Client: What is the target?

Consultant: It is a bacterial PqqD family protein, or possibly one domain of it. The site is a surface where helices and strands meet, with loops alongside.

Client: The target sequence is MKAQEAVVFTDLDDGSAVLLHLDNKFYYSLNESGSFMWQLIEKNDGAMSKEKLVEALCEQFDVSPDQAQSDVSEFIEDLTREGLISVKSDS

The starting binder, a nanobody, is QVQLQESGGGLVQAGGSLRLSCAASGGTFSRLNMAWFRQAPGKAREFAAGISKSGSTTDYEDSVKGRFTISRDNAKNTMYLQMNSLKPEDTAVYYCAAMHGINSGGLSDEEFYHYWGKGTQVTVSS

This is the structural model for those sequences.
């Protein structure tokens, strides 16, 4: 999965973040775990997967694998719907 | 496009109650964080109450806390604001607002709301 180039990320001092989609001008608020996952997606330039995000979330936060899988799935679905990321069709 | 339609506004005596409704169409309601904002005459629009897409998180402006209750019915694609113990200072146009929820953050921040209703007038007389 790959962050769209038209999306601007701004890290906030409290661990949260904001995404700005330059094409639609919408701002999107991210909490601490959302900011963490976004930065992994952006840093890995298309190499990030759901499975790697679940693993990273479990290592960074005190969450169960089942809860992390659910949270990651919902996060990716939301980002895709809003055009903030692209997902490869053969993944 | 999400479209929002407010209803339930009107004139009420101080101490009375009103229930506002916001019907949403044109999207997936269960994925929307929603809020009520209000604008009193001659003042900036301000946050009144917000509710996350799941309904698990709510937030209230201090002056309405304990008097107003925000709720949602995802089966009916409708958000509600129950306003009790109304005061003349609650007189305002009340706007329904919605955003595509990624997380439950930013409920009180007007800049995150993508969709807005046209507003409904609430007038509280002494």
């Amino acid at each position: 999965m790959k962050a769209q180039e038209a999306v601007v990320f701004t890290d906030l001092d409290d661990g949260s973040a904001v995404l700005l989609h330059l094409d639609n001008k919408f701002y999107y608020s991210l909490n601490e775990s959302g900011s963490f996952m976004w930065q992994l997606i952006e840093k890995n330039d298309g190499a990030m997967s759901k499975e790697k995000l679940v693993e990273a979330l479990c290592e960074q936060f005190d969450v169960s694998p089942d809860q992390a899988q659910s949270d990651v799935s919902e996060f990716i679905e939301d980002l895709t719907r809003e055009g903030l990321i692209s997902v490869k069709s053969d993944s | 496009q999400v479209q929002l339609q407010e209803s339930g506004g009107g004139l009420v005596q101080a101490g009375g109650s009103l229930r506002l409704s916001c019907a949403a169409s044109g999207g997936t309601f269960s994925r929307l964080n929603m809020a009520w904002f209000r604008q009193a005459p001659g003042k900036a629009r301000e946050f009144a109450a917000g509710i996350s897409k799941s309904g698990s998180t709510t937030d209230y402006e201090d002056s309405v806390k304990g008097r107003f209750t925000i709720s949602r019915d995802n089966a009916k694609n409708t958000m509600y604001l129950q306003m009790n113990s109304l005061k003349p200072e609650d007189t305002a146009v009340y706007y329904c607002a919605a955003m595509h929820g990624i997380n439950s953050g930013g409920l009180s921040d007007e800049e995150f709301y993508h969709y807005w209703g046209k507003g409904t007038q609430v007038t509280v007389s002494s």

How should I read your answers?

Consultant: Every structure and outcome here comes from comparing computed models, and none is measured. Numbering runs sequentially along each chain, without an antibody scheme. Each trial makes one edit to the binder and is compared with the best design so far. That is initially the starting nanobody, which the models cannot place on the target with confidence.

Client: Any binding penalty from R31E, in CDR1?

Consultant: None is predicted, and no bonus either, so it is not kept. The glutamate rests against target R81 and forms a salt bridge with it, but also sits near the negative D78. Attraction and repulsion may offset each other on this patch of mixed charge.

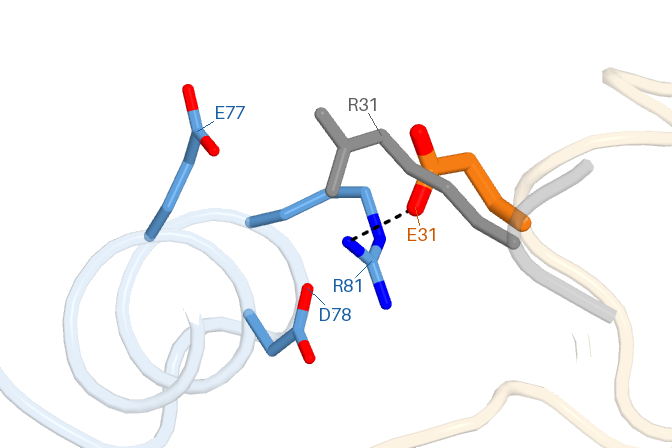
R31E near target E77, D78 and R81, with the old side chain gray, the new one orange and target residues blue. Throughout, dashed lines are the polar contacts of just the one model drawn; the text goes by what most predictions agree on, which may be fewer bonds.

Client: Could Y115W, in CDR3, give the binder a tighter hold?

Consultant: No, the modelled hold stays similar, and the tyrosine remains. Tryptophan offers a larger aromatic surface, but neither version docks convincingly, so there are no reliable contacts to compare.

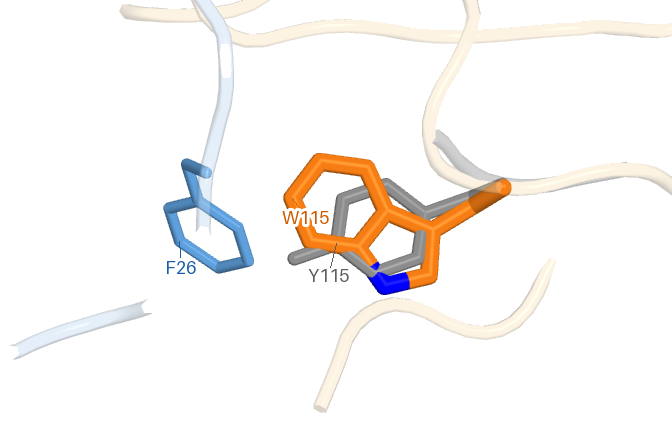
Y115W near target F26, with the old binder laid onto the new pose.

Client: Is I102V, in CDR3, worth synthesizing for tighter binding?

Consultant: Probably not; predicted binding looks unchanged. Valine keeps isoleucine's branching and is one carbon smaller. The binder's placement remains uncertain, and the edit is left behind.

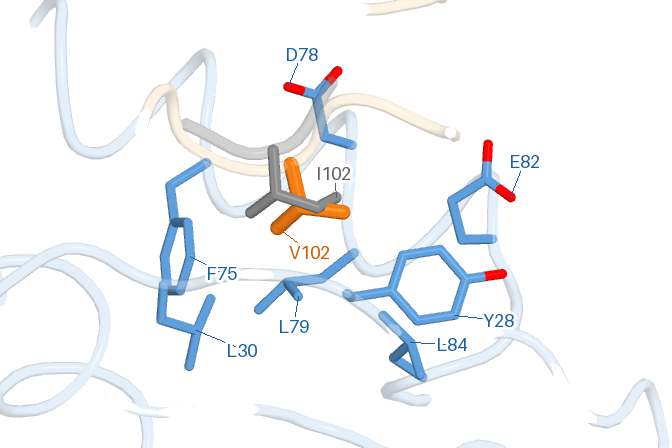
I102V among target Y28, L30, F75, D78, L79, E82 and L84.

Client: Would R31K count as affinity-maturing?

Consultant: No, computed affinity stays flat, so arginine stays. Lysine forms salt bridges with target E77 and D78 while lying against the positive R81. This mirrors the glutamate: either charge finds both a partner and a like-charged neighbor.

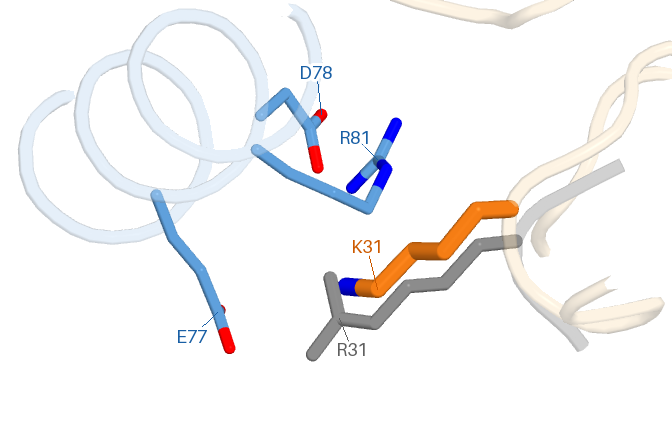
R31K beside target E77, D78 and R81.

Client: Does I102L carry a binding penalty?

Consultant: Yes, a penalty is predicted, and it is dropped. Leucine is the same size as isoleucine but branches farther from the backbone. Since valine is tolerated, early branching may matter, though without a dependable pose that is only a guess.

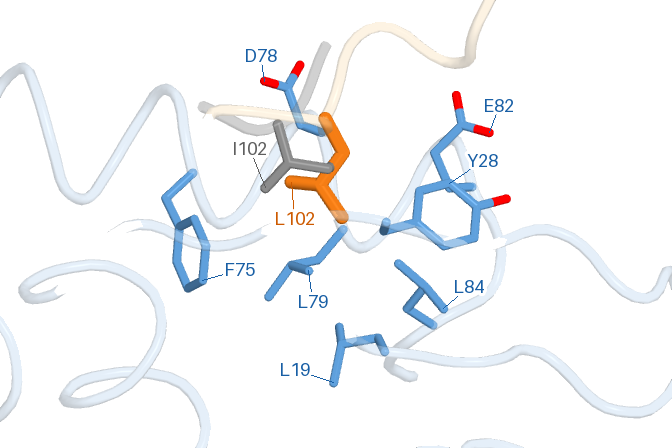
I102L among target L19, Y28, F75, D78, L79, E82 and L84.

Client: Could F112W, in CDR3, tighten the hold?

Consultant: No, the models give a looser hold, so phenylalanine stays. The bigger ring may be harder to fit, but neither version settles clearly on the target, and contacts cannot confirm that.

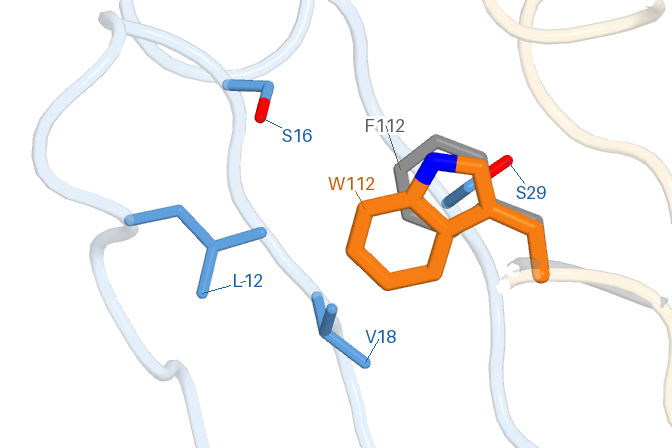
F112W near target L12, S16, V18 and S29, with the old binder laid onto the new pose.

Client: Is the R31D variant worth making?

Consultant: Probably not; binding is expected to be about the same. Like glutamate, the shorter aspartate leans on target R81 and pairs with its charge. That brings no advantage, and the starting design is still the best design so far.

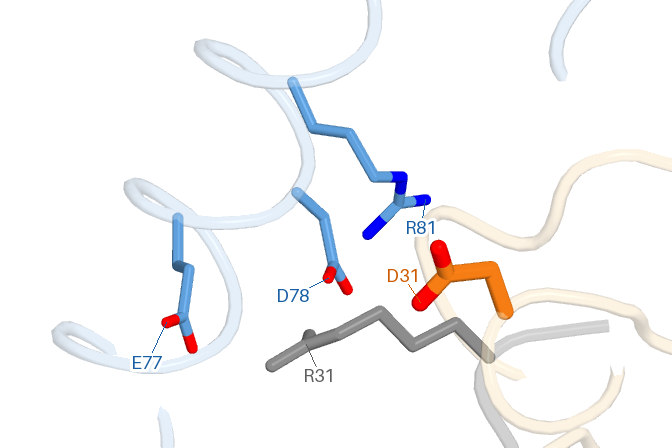
R31D beside target E77, D78 and R81.

Client: Would E111L, in CDR3, be an affinity-maturing edit?

Consultant: Yes, it matures predicted affinity and is carried forward. The binder now takes a defined position, with L111 against target Y27. An aromatic ring plausibly suits leucine better than a charged glutamate, which is costly to take out of water.

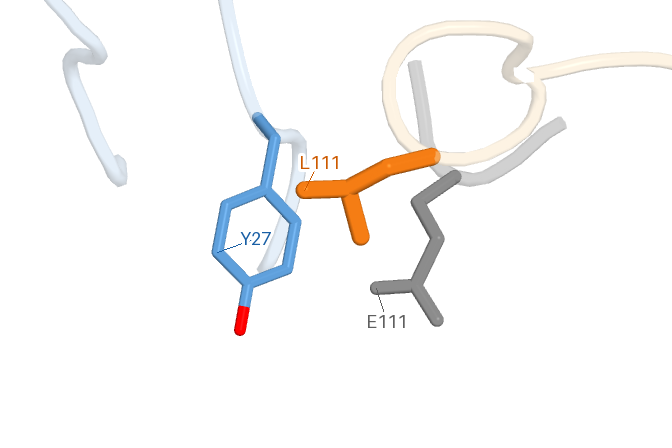
E111L beside target Y27.

Client: With L111 in place, any penalty from R31K?

Consultant: The models show none, and no bonus, so it is not adopted. Both arginine and lysine lie against target R81, positive beside positive. Elsewhere, the backbone hydrogen bond from binder G105 to target S29 disappears, without an evident cost.

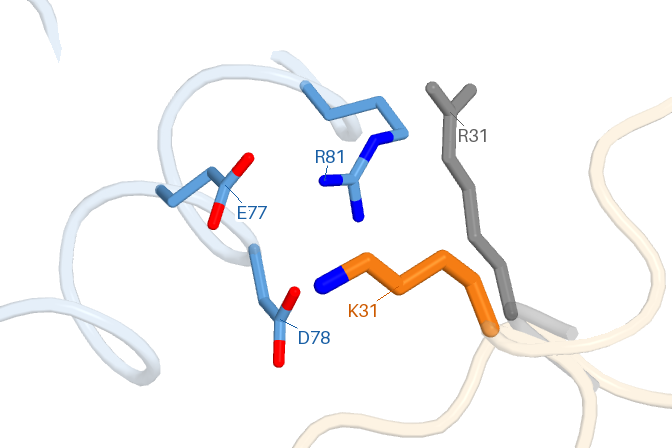
R31K in the L111 design, near target E77, D78 and R81.

Client: Could H100V, in CDR3, give a tighter hold?

Consultant: Yes, a tighter hold is predicted, and V100 joins L111 in the best design so far. Histidine touches target F26 and E82 and hydrogen-bonds to E82; valine keeps only the packing against E82. Meanwhile binder R31 gains salt bridges with target E77 and D78, binder I102 leaves target L30, and binder G106 loses its backbone hydrogen bond to target S29. The smaller residue may let the loops seat differently, so the benefit could arise away from the edit itself.

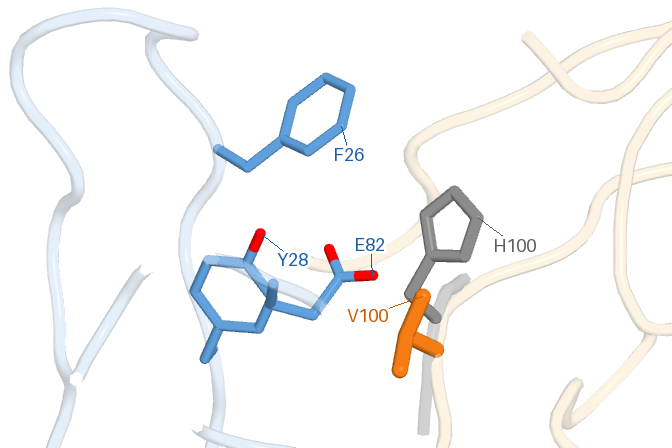
H100V near target F26, Y28 and E82.

Client: Is G101A, next door, worth synthesizing?

Consultant: Yes, likely worth it: predicted binding improves, and the edit is kept. The contacts do not explain why. Both residues only graze target D78, and binder K53 even loses its salt bridge with D78. Alanine restricts the backbone more than glycine does, so it might steady CDR3.

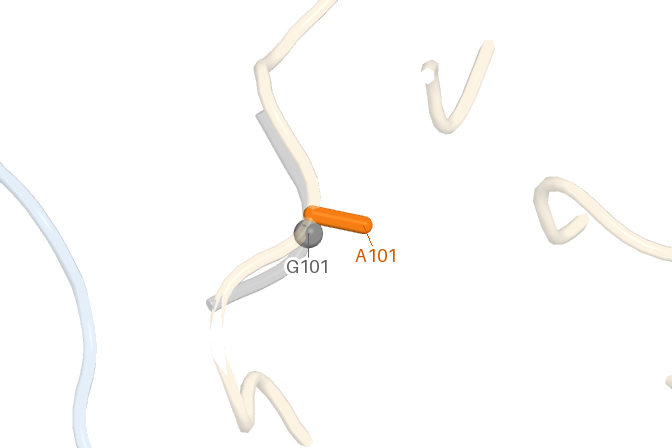
G101A, with no target residue close enough to be drawn.

Client: Would L111V mature affinity?

Consultant: No, it erodes computed affinity, and leucine stays. Both side chains touch target Y27, so the partner is unchanged. The shorter valine may simply cover the ring less well.

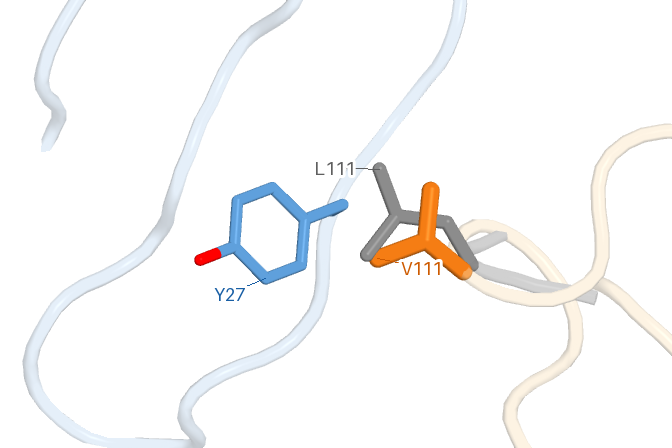
L111V beside target Y27.

Client: Any binding penalty from H114R, in CDR3?

Consultant: No penalty is predicted, nor any bonus, so histidine is retained. It sits against target F26 and Y28 and hydrogen-bonds to the backbone of Y27. Arginine keeps F26, hydrogen-bonds to Y28 instead and adds a salt bridge with E82.

Elsewhere, binder R31 loses its salt bridge with target D78, while binder G105 regains its bond to target S29. Binder N103 gives up hydrogen bonds with target N31 and G34, packing against G34 instead. The gains and losses seem to balance.

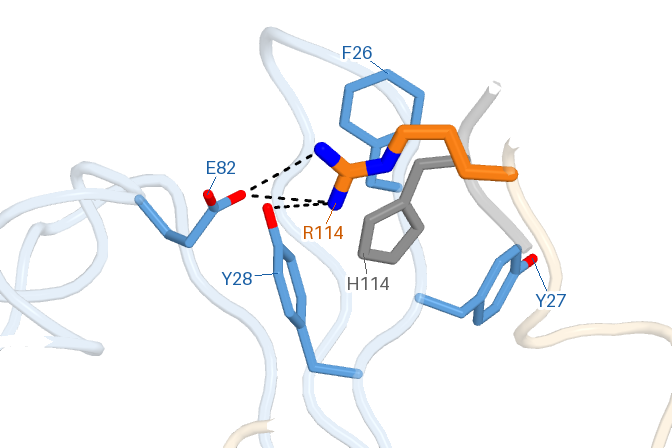
H114R near target F26, Y27, Y28 and E82.

Client: Could S104Y, in CDR3, strengthen the hold?

Consultant: Yes, the modelled hold is tighter, and Y104 is carried forward with L111, V100 and A101. Serine just brushes target S29, and tyrosine makes only glancing contact with S29 and N31. Binder G105 gains a backbone hydrogen bond to target S29, while binder N103 loses one to target N31. Direct contacts explain little here; a shift in the loop may be responsible.

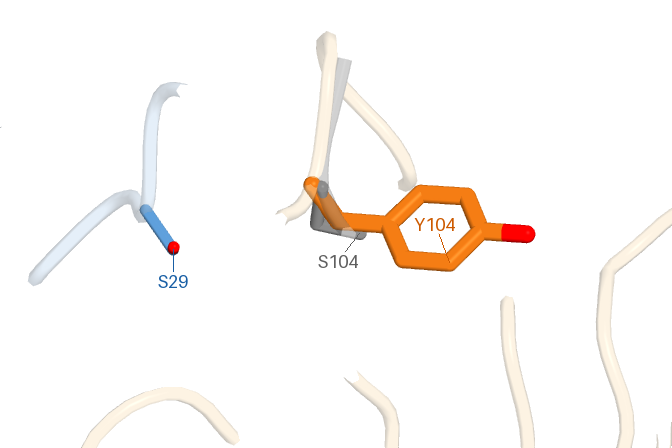
S104Y near target S29.

Client: Is N103Y, in CDR3, worth synthesizing?

Consultant: No, it is predicted to bind worse, so asparagine stays. Its side chain hydrogen-bonds to target N31 and to the backbone of N31 and G34, and rests on F75. Tyrosine preserves the backbone-to-backbone bond with N31 and spreads over N31, S33, G34, M37 and F75, but loses the side-chain hydrogen bonds. Broader packing apparently cannot replace a small amide that satisfies the target's polar groups.

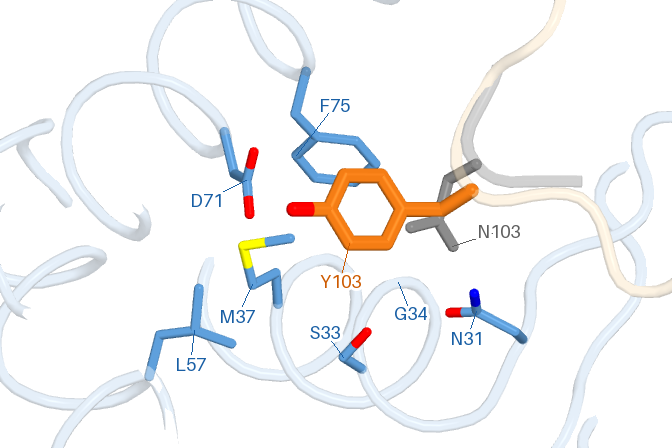
N103Y among target N31, S33, G34, M37, L57, D71 and F75.

Client: Would R31W be considered affinity-maturing?

Consultant: No, predicted affinity falls sharply, and the edit is discarded. In this design, arginine forms a salt bridge with target D78 and lies against R81. Tryptophan keeps only the R81 contact. The lost bridge may not be the whole story, since H114R loses it too without harm. Charged residues of either sign are tolerated here in the earlier designs, so a bulky, uncharged ring probably fits this charged patch poorly.

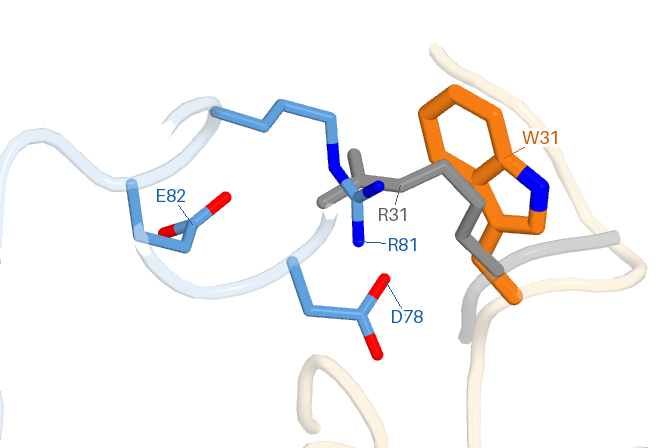
R31W near target D78, R81 and E82.

Client: Is there a binding penalty from H114M?

Consultant: Yes, a large one is predicted, so histidine remains. With methionine, the binder can no longer be placed reliably. Histidine packs against target F26 and Y28 and bonds to the Y27 backbone, and the tolerated arginine also combines packing with hydrogen bonding. Methionine has neither a flat group nor a side-chain hydrogen-bond donor, which may be why it fares poorly.

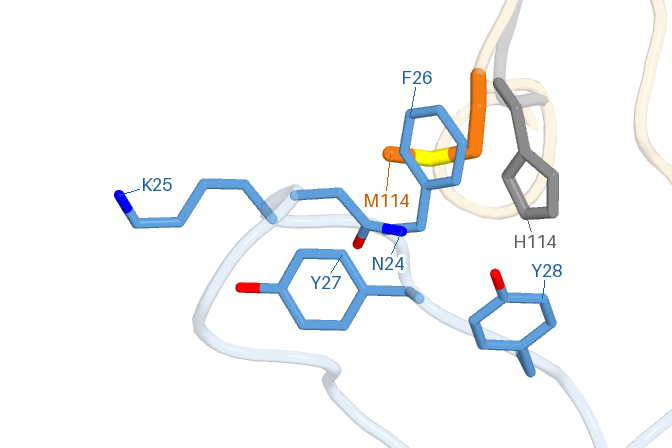
H114M near target N24, K25, F26, Y27 and Y28, with the variant laid onto the earlier design's pose.

Client: Now that Y104 is present, could L111V give a tighter hold?

Consultant: No, the predicted hold is looser, and leucine is kept. Valine still touches target Y27, as leucine does. Seeing the same result in both settings supports the idea that leucine's extra reach matters.

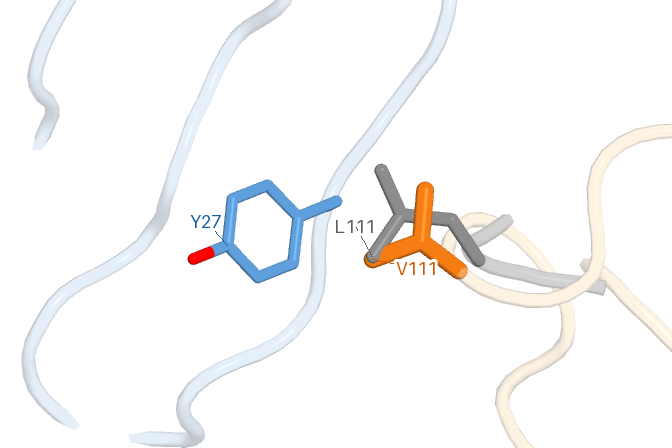
L111V in the Y104 design, beside target Y27.

Client: Which design is best overall?

Consultant: The one carrying H100V, G101A, S104Y and E111L, all in CDR3. It is predicted to bind far better than the start, although confidence in its interface is only moderate.

Its sequence is QVQLQESGGGLVQAGGSLRLSCAASGGTFSRLNMAWFRQAPGKAREFAAGISKSGSTTDYEDSVKGRFTISRDNAKNTMYLQMNSLKPEDTAVYYCAAMVAINYGGLSDELFYHYWGKGTQVTVSS

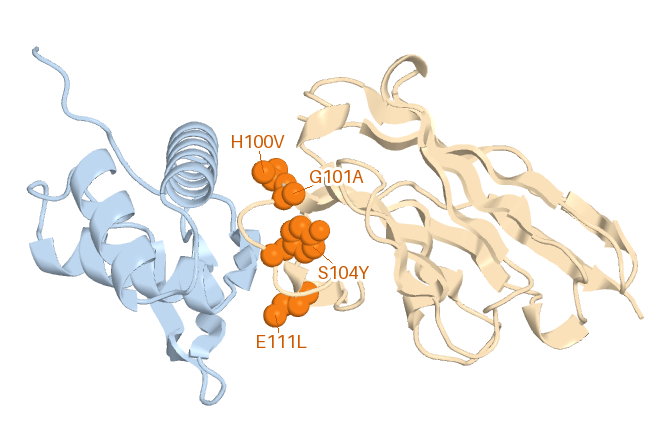
The whole final complex, with the target pale blue, the binder pale orange and side chains that differ from the start shown as orange spheres.

Client: What does this target want from a binder?

Consultant: The predictions favor a CDR3 that covers the target's aromatic strand residues and reaches the adjoining helices. Binder I102 nestles among target Y28, F75, D78, L79 and E82, while binder F112 lies across target V18, Y27, Y28 and S29. Binder L111 covers target Y27, and binder Y115 meets target F26. These positions appear to suit hydrophobic side chains of the appropriate shape.

The models also favor polar anchors: a small amide at binder 103 for target N31 and G34, and a side chain that can both pack and hydrogen-bond at 114, such as histidine or arginine. Binder G105 adds a backbone bond to target S29. Beyond CDR3, binder R31 pairs with target D78 and binder K53 with target E74, though swapping charges at 31 brings no predicted gain. Valine at 100, alanine at 101 and tyrosine at 104 are preferred, perhaps for how they shape the loop.

The predictions argue most strongly against tryptophan at binder 31 and methionine at 114. They also disfavor tyrosine at 103, glutamate or valine at 111 and, on less certain structural grounds, leucine at 102 and tryptophan at 112.